Mutating a nanobody against a YafQ family toxin

The target is a type II toxin-antitoxin system YafQ family toxin from Desulfovibrionaceae.

Target sequence: MRFQFTRRFEQSFKKAHKRGKDIGKLEHIMDCIIQGQPLPPRCRDHLLEGNFKGVRECHVEPDWLLLYFQDADRIVFVDTGTHADLFR

Starting nanobody, numbered sequentially along the chain: QVKLEESGGGLVQAGGSLRLSCAASERLSDDIYMAWFRQAPGAEREFVAVIKWGGFISYYADSVKGRFTISRDNAKVTVYLQMNNLKREDTAVYFCAVIVGPVTSTRSSEFDYWGQGTQVTVSS

Backbone model:
């Protein structure tokens, strides 16, 4: 599967690292997505609606989200952060 | 047309280190990714690591995570693979590769340009 990181995702990834978040948790979930493996149920992976049509949300932690897009051609890692970071 | 050249391979004892380089013939767009693959005798090419030219984010195969580090030096149009705590199973020809466009992959069949490869041999 082809994949890419948006500039927004890169900035947010750096911010999460600087905040002391466990990047290994995020990388594990990204591995599952890239390899097409099922995500753990606790991640509550689902499609967003409205202005985020086609974007999926899953939980790295209860208030640490990963936003990504996936179609037949590729995966796009869109953004990551708290609910406040992403939806304010 | 991009030309890629790997260097830095060689023979090393298990537990040792090597640093590979991949030089591009021209400066790549900041949105282009460079990946490392490796091919052991009788095996298919397998993904090792990838980095974006204009960014700092990288992604690693599970088998090398924590031991290998990919980095870049835009001034030299060069990407590096630092390989530490080498194991016998790391023995392979290592290739750098690029997909045309702002995407990457873990599948070797998706890549457009390849270097010639550099041999890494890890002895026990």
């Amino acid at each position: 599967m082809r994949f890419q990181f948006t500039r927004r995702f890169e900035q947010s990834f750096k911010k999460a690292h600087k905040r002391g978040k466990d990047i290994g948790k995020l990388e594990h979930i990204m591995d599952c997505i890239i390899q097409g493996q099922p995500l753990p149920p606790r991640c509550r992976d689902h499609l967003l609606e409205g202005n985020f049509k086609g974007v999926r949300e899953c939980h790295v932690e209860p208030d640490w989200l990963l936003l990504y897009f996936q179609d037949a051609d590729r995966i796009v890692f869109v953004d990551t952060g708290t609910h406040a970071d992403l939806f304010r | 047309q991009v030309k890629l050249e790997e260097s830095g391979g060689g023979l090393v004892q298990a537990g040792g280190s090597l640093r590979l380089s991949c030089a591009a013939s021209e400066r790549l767009s900041d949105d282009i990714y460079m990946a490392w693959f490796r091919q052991a005798p009788g095996a298919e090419r397998e993904f090792v690591a990838v980095i974006k030219w204009g960014g700092f984010i990288s992604y690693y195969a599970d088998s090398v995570k924590g031991r290998f580090t990919i980095s870049r030096d835009n001034a030299k149009v060069t990407v590096y693979l630092q390989m530490n705590n080498l194991k016998r199973e790391d023995t392979a020809v290592y290739f750098c590769a690029v997909i045309v466009g702002p995407v990457t992959s873990t599948r070797s069949s998706e890549f457009d340009y390849w270097g010639q490869g550099t041999q890494v041999t890890v002895s026990s």

All structures and binding outcomes here are computed, not measured.

The first mutant, with K52R in CDR2 and V103T and F111Y in CDR3, is a better predicted binder than the start. Arg52 keeps the salt bridge to target Glu10, although it loses a hydrogen bond to the target's Phe5 backbone and lies near the like-charged Arg7. Where Val103 only grazed the target, Thr103 hydrogen-bonds to its Arg2 and packs against its Phe3, a plausible source of the gain. Tyr111 makes no lasting contact. This mutant becomes the current lead.

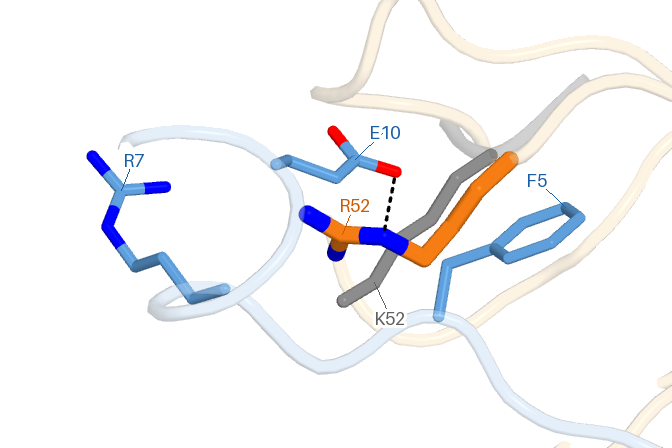
K52R beside target Phe5, Arg7 and Glu10, with the old side chain gray, the new one orange and target residues blue. Only one of the repeated predictions is pictured each time, with dashes for its possible hydrogen bonds; only those that persist from model to model count as bonds in the text.

Combining R52K, F56I and Y59N in CDR2 gives a far poorer predicted binder. It cannot be placed reliably on the target. In the current lead, Phe56 covers target Glu10, Phe13 and Lys14, while Tyr59 rests on target Phe3, Asp31 and Ile34. Smaller side chains probably cannot fill the space of these rings.

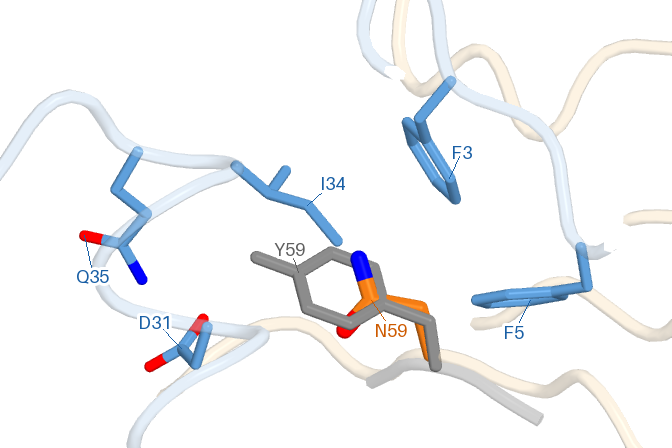
Y59N laid onto the earlier pose, near target Phe3, Asp31 and Ile34.

With S58A in CDR2 and S105T in CDR3, the mutant is a better predicted binder. The contacts do not explain why: position 58 has no stable contact either way, and Thr105, like the serine, only brushes target Met1, Arg2 and Phe3. Both mutations carry forward.

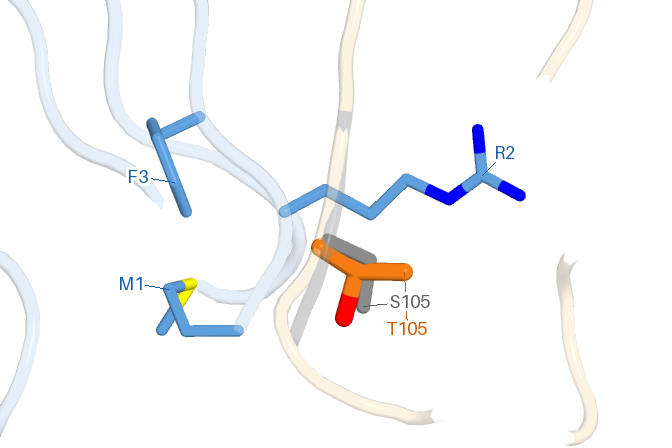
S105T beside target Met1, Arg2 and Phe3.

R52K, P102K and T103L together make a far poorer predicted binder. In the current lead, Arg52 now bonds to both the target's Phe5 backbone and its Glu10; Lys52 keeps only the former. Leu103 packs against target Arg2 but has no hydroxyl to hydrogen-bond with it, and position 102 stays peripheral. The lost polar contacts are the likely cost.

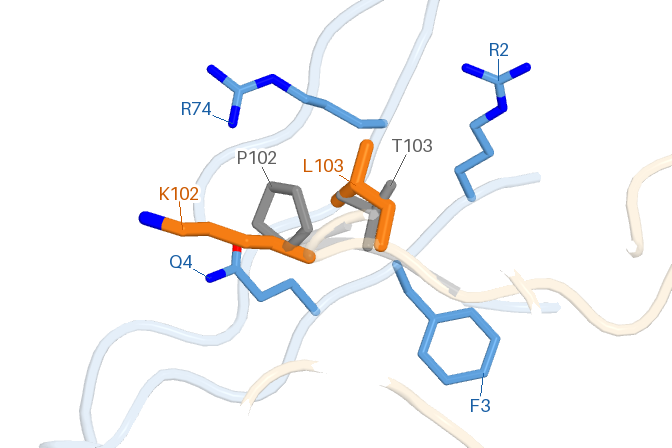
T103L and P102K near target Arg2, Phe3, Gln4 and Arg74.

The mutant carrying R52K, I57T and E110D is also a far poorer predicted binder. Lys52 again misses target Glu10. In CDR2, Thr57 gains a hydrogen bond to that glutamate but gives up the isoleucine's packing on target Phe13. In CDR3, the shorter Asp110 loses the salt bridge to target Arg2, suggesting that reach matters as well as charge.

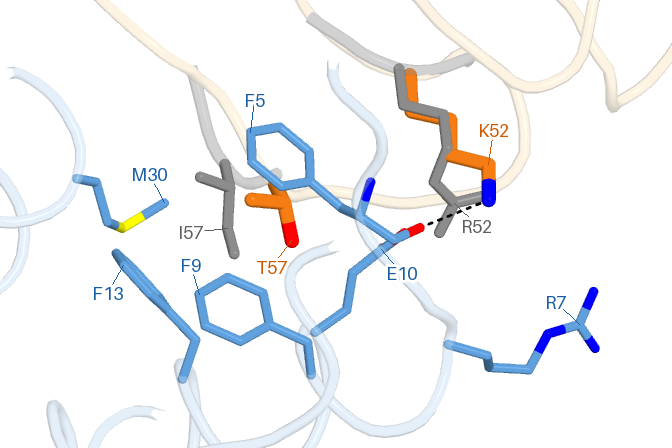
I57T and R52K near target Phe5, Phe9, Glu10 and Phe13.

T103Q with T104Y yields a poorer predicted binder. Tyr104 preserves the backbone-to-backbone hydrogen bond with target Phe3 and adds packing on target Phe5. However, Gln103 loses the hydrogen bond to target Arg2, and the binder's Tyr33 and Arg52 both let go of the Phe5 backbone. The bulkier pair may disturb how the nanobody sits on this strand.

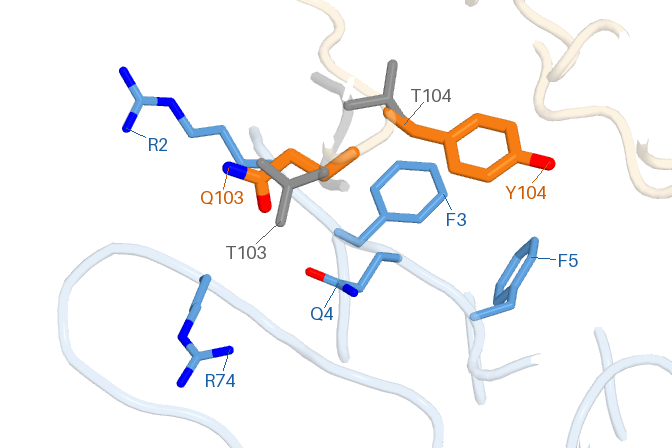
T103Q and T104Y beside target Arg2, Phe3, Gln4 and Phe5.

A far poorer predicted binder results from Y33S in CDR1 with R52Y and G55D in CDR2. No dependable pose emerges. The mutations replace two side chains that hold the target's Phe5 backbone, remove the positive partner of its Glu10 and put an acid nearby, where repulsion is likely.

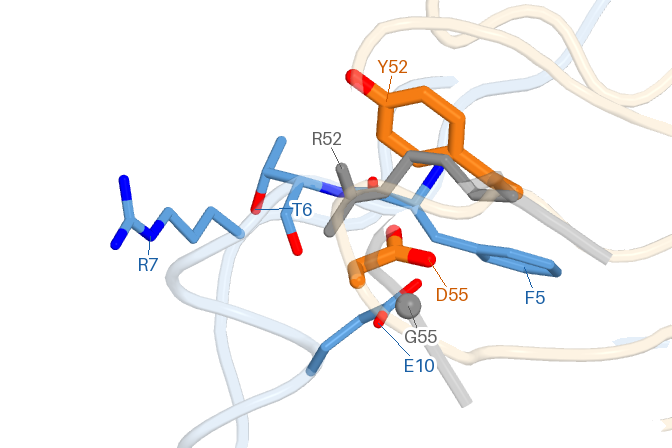
R52Y and G55D laid onto the earlier pose, near target Phe5, Arg7 and Glu10.

Pairing R52L with T104I likewise produces a far poorer predicted binder. Its placement is uncertain. Leucine can form neither of the arginine's polar bonds, whereas isoleucine could in principle keep the backbone bond to target Phe3, so position 52 is the likelier cause.

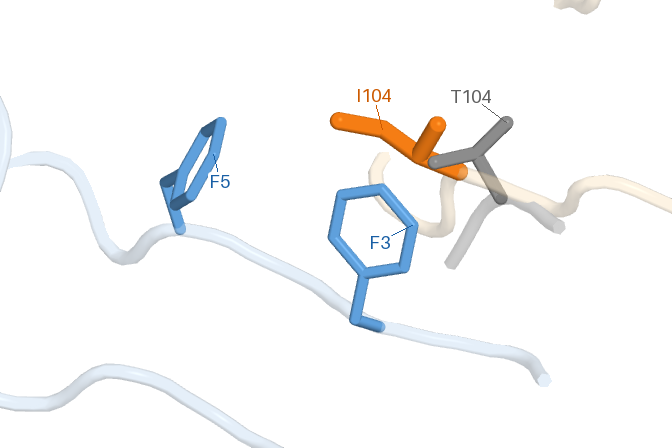
T104I near target Phe3 and Phe5.

With Y59E and the CDR3 mutation R107F, the mutant is a far poorer predicted binder. It too lacks a reliable pose. Removing Arg107 should relieve repulsion from target Arg2, but Glu59 replaces a ring that hydrogen-bonds to target Asp31 with a charge expected to repel it.

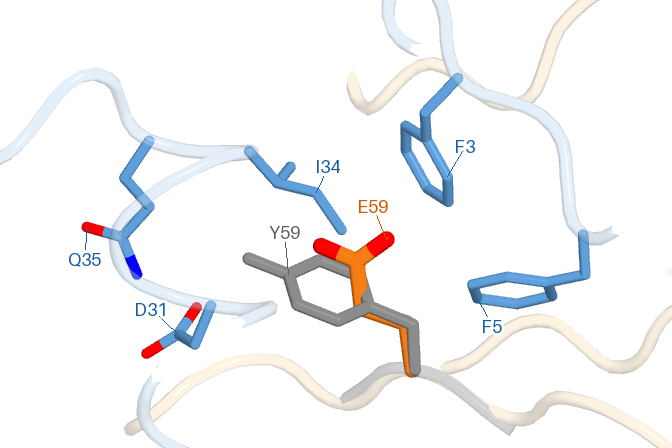
Y59E laid onto the earlier pose, near target Phe3, Asp31 and Ile34.

Y33E, F56W and T105S give a far poorer predicted binder. Glu33 loses the tyrosine's hold on the target's Phe5 backbone. Trp56 packs against target Lys14 and His17, leaving Glu10 and Phe13, perhaps because the larger ring fits the original spot badly. Ser105 remains marginal, while binder Arg52 and Thr103 lose their hydrogen bonds to target Phe5 and Arg2, respectively.

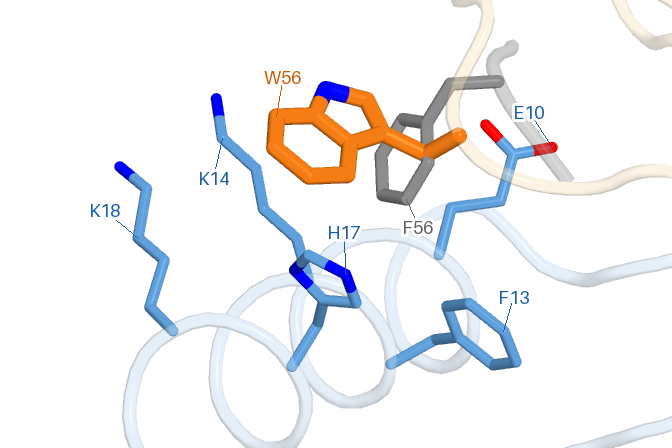
F56W near target Glu10, Phe13, Lys14 and His17.

The mutant with F56Q, I57L and T104W is about as good a predicted binder as the current lead. Gln56 keeps a backbone hydrogen bond to target Glu10 but loses the ring's packing. Leu57 retains the isoleucine's contacts, and Trp104 extends from target Phe3 to Phe5 and Ile34. Gains and losses may cancel, and the current lead stays.

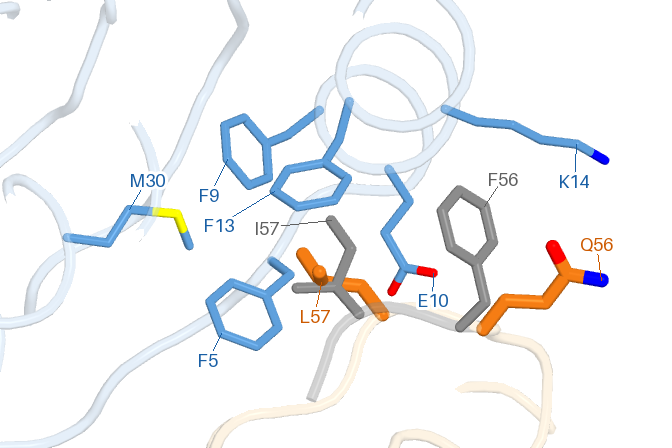
I57L and F56Q near target Phe5, Phe9, Glu10, Phe13 and Lys14.

F56R, T103I and E110Q make a far poorer predicted binder. Arg56 packs only against the like-charged target Lys14. Ile103 cannot replace the hydroxyl's bond to target Arg2, and neutral Gln110 forfeits the salt bridge to it. The nanobody shifts, and its Tyr33 and Arg52 release the target's Phe5 backbone.

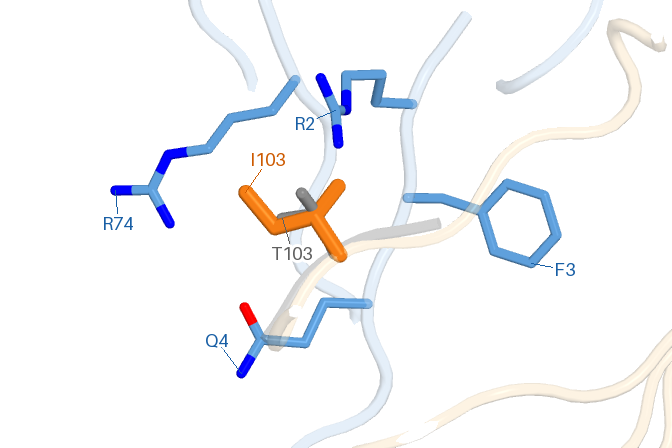
T103I near target Arg2, Phe3, Gln4 and Arg74.

Introducing I32D in CDR1 with P102S and T106L in CDR3 gives a better predicted binder. Thr106 scarcely reached target Phe3, whereas Leu106 packs against both Phe3 and Ile34. Positions 32 and 102 make little or no contact, so this hydrophobic fit is the likeliest explanation, though it is not tested alone. Binder Tyr59 also gains a hydrogen bond to target Gln35 as framework Asp62 loses one. All three mutations join the current lead.

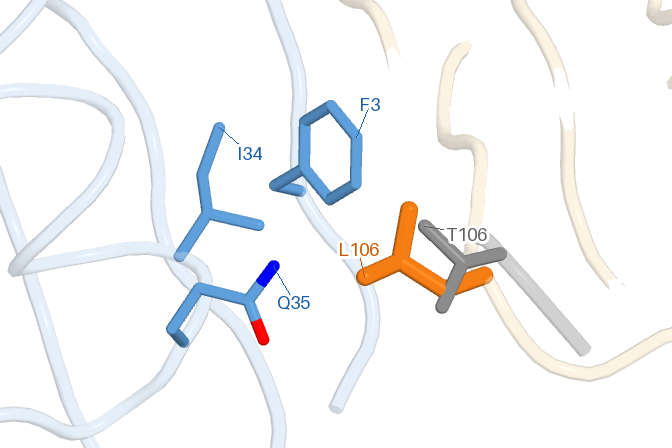
T106L beside target Phe3, Ile34 and Gln35.

The G55Y and F56D mutant is a poorer predicted binder. Tyr55 adds packing on target Thr6, Arg7 and Glu10, and Asp56 forms a salt bridge with target Lys14. These apparently fail to offset the loss of the Phe56 ring and two salt bridges: binder Arg52 to target Glu10, and binder Asp31 to target Arg7.

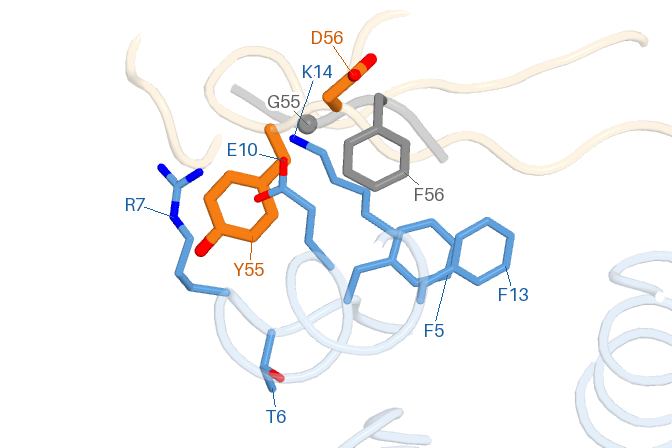
F56D and G55Y near target Thr6, Arg7, Glu10, Phe13 and Lys14.

Y33R, R52N and R107K yield a far poorer predicted binder. The model finds no convincing pose. Position 107 was peripheral, so the cause more probably lies in replacing both partners of the target's Phe5 backbone and removing the charge that pairs with its Glu10.

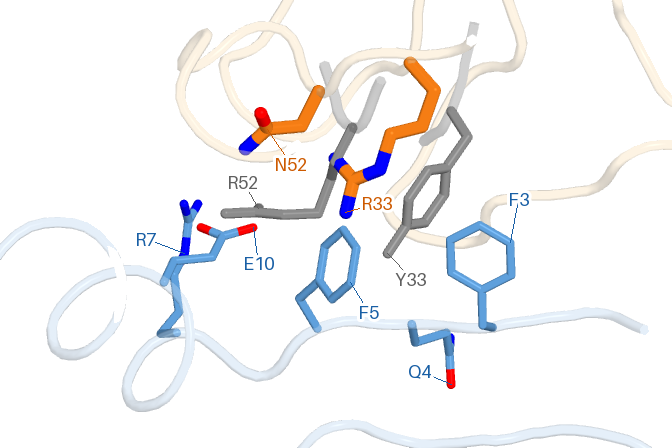
R52N and Y33R near target Phe5, Arg7 and Glu10.

With F56W, T105I and L106M, the result is a far poorer predicted binder. Its position on the target is unresolved. In the current lead, Thr105 hydrogen-bonds to the target's Met1 backbone, which an isoleucine side chain cannot do. Tryptophan may again fit badly at 56, and flexible methionine may pack less snugly than Leu106.

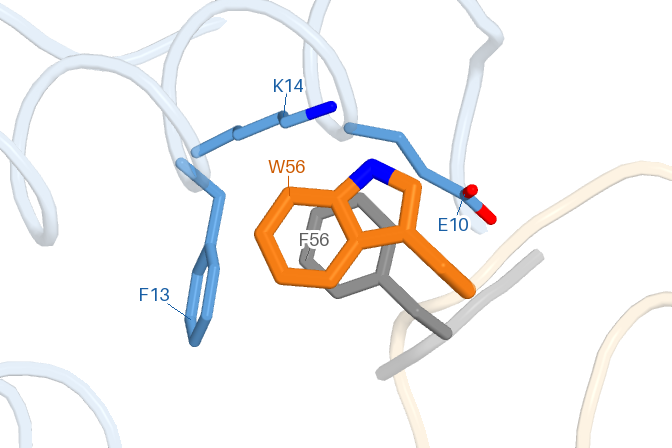
F56W near target Glu10, Phe13 and Lys14.

I57M with S102R gives a poorer predicted binder. Met57 keeps the packing on target Phe5, Phe9, Glu10 and Phe13 and adds a backbone hydrogen bond to Glu10, while Arg102, like the serine, only skims target Gln4. The contacts leave the decline unexplained.

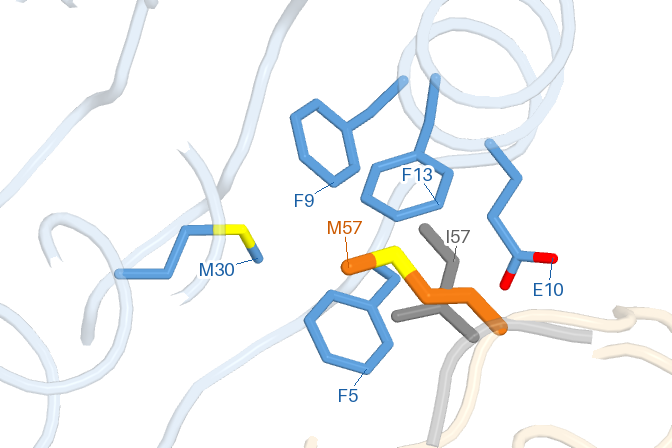
I57M near target Phe5, Phe9, Glu10 and Phe13.

The best design overall carries I32D, K52R, S58A, P102S, V103T, S105T, T106L and F111Y. It is a far better predicted binder than the start, with a confidently modelled interface.

Final sequence: QVKLEESGGGLVQAGGSLRLSCAASERLSDDDYMAWFRQAPGAEREFVAVIRWGGFIAYYADSVKGRFTISRDNAKVTVYLQMNNLKREDTAVYFCAVIVGSTTTLRSSEYDYWGQGTQVTVSS

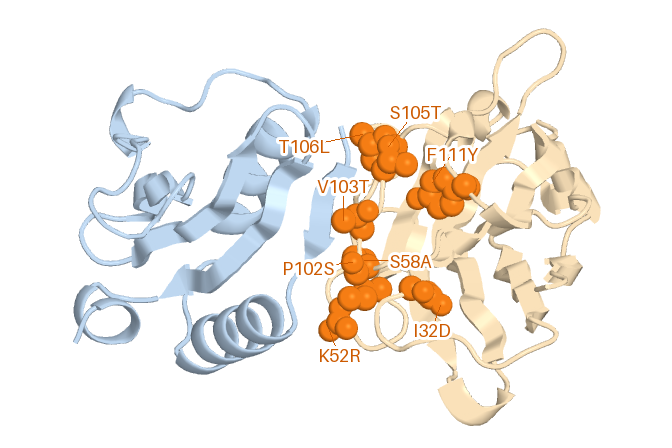
The final complex, with the target pale blue, the binder pale orange and side chains that differ from the start as orange spheres.

The predictions favor a binder that holds the target's N-terminal strand through polar bonds. Binder Tyr33 and Arg52 bond to the target's Phe5 backbone, position 104 pairs with its Phe3 backbone, and Thr105 reaches its Met1. Target Arg2 is best met by a small hydroxyl side chain at binder 103 and a full-length glutamate at 110. Binder Arg52 also pairs with target Glu10, and binder Asp31 with target Arg7.

On the neighboring helices, the predictions favor well-fitted hydrophobic side chains: binder Phe56 over target Phe13 and Lys14, isoleucine or perhaps leucine at 57 against target Phe9 and Phe13, and Leu106 against target Ile34 and the nearby Phe3. Binder Tyr59 combines packing on Ile34 with hydrogen bonds to target Asp31 and Gln35.

Since mutations always come in groups, individual verdicts are inferences. With that caveat, the predictions argue against replacing binder Tyr33, Arg52, Tyr59 or Thr103, shortening or neutralizing Glu110, and placing tryptophan or a charged side chain at 56.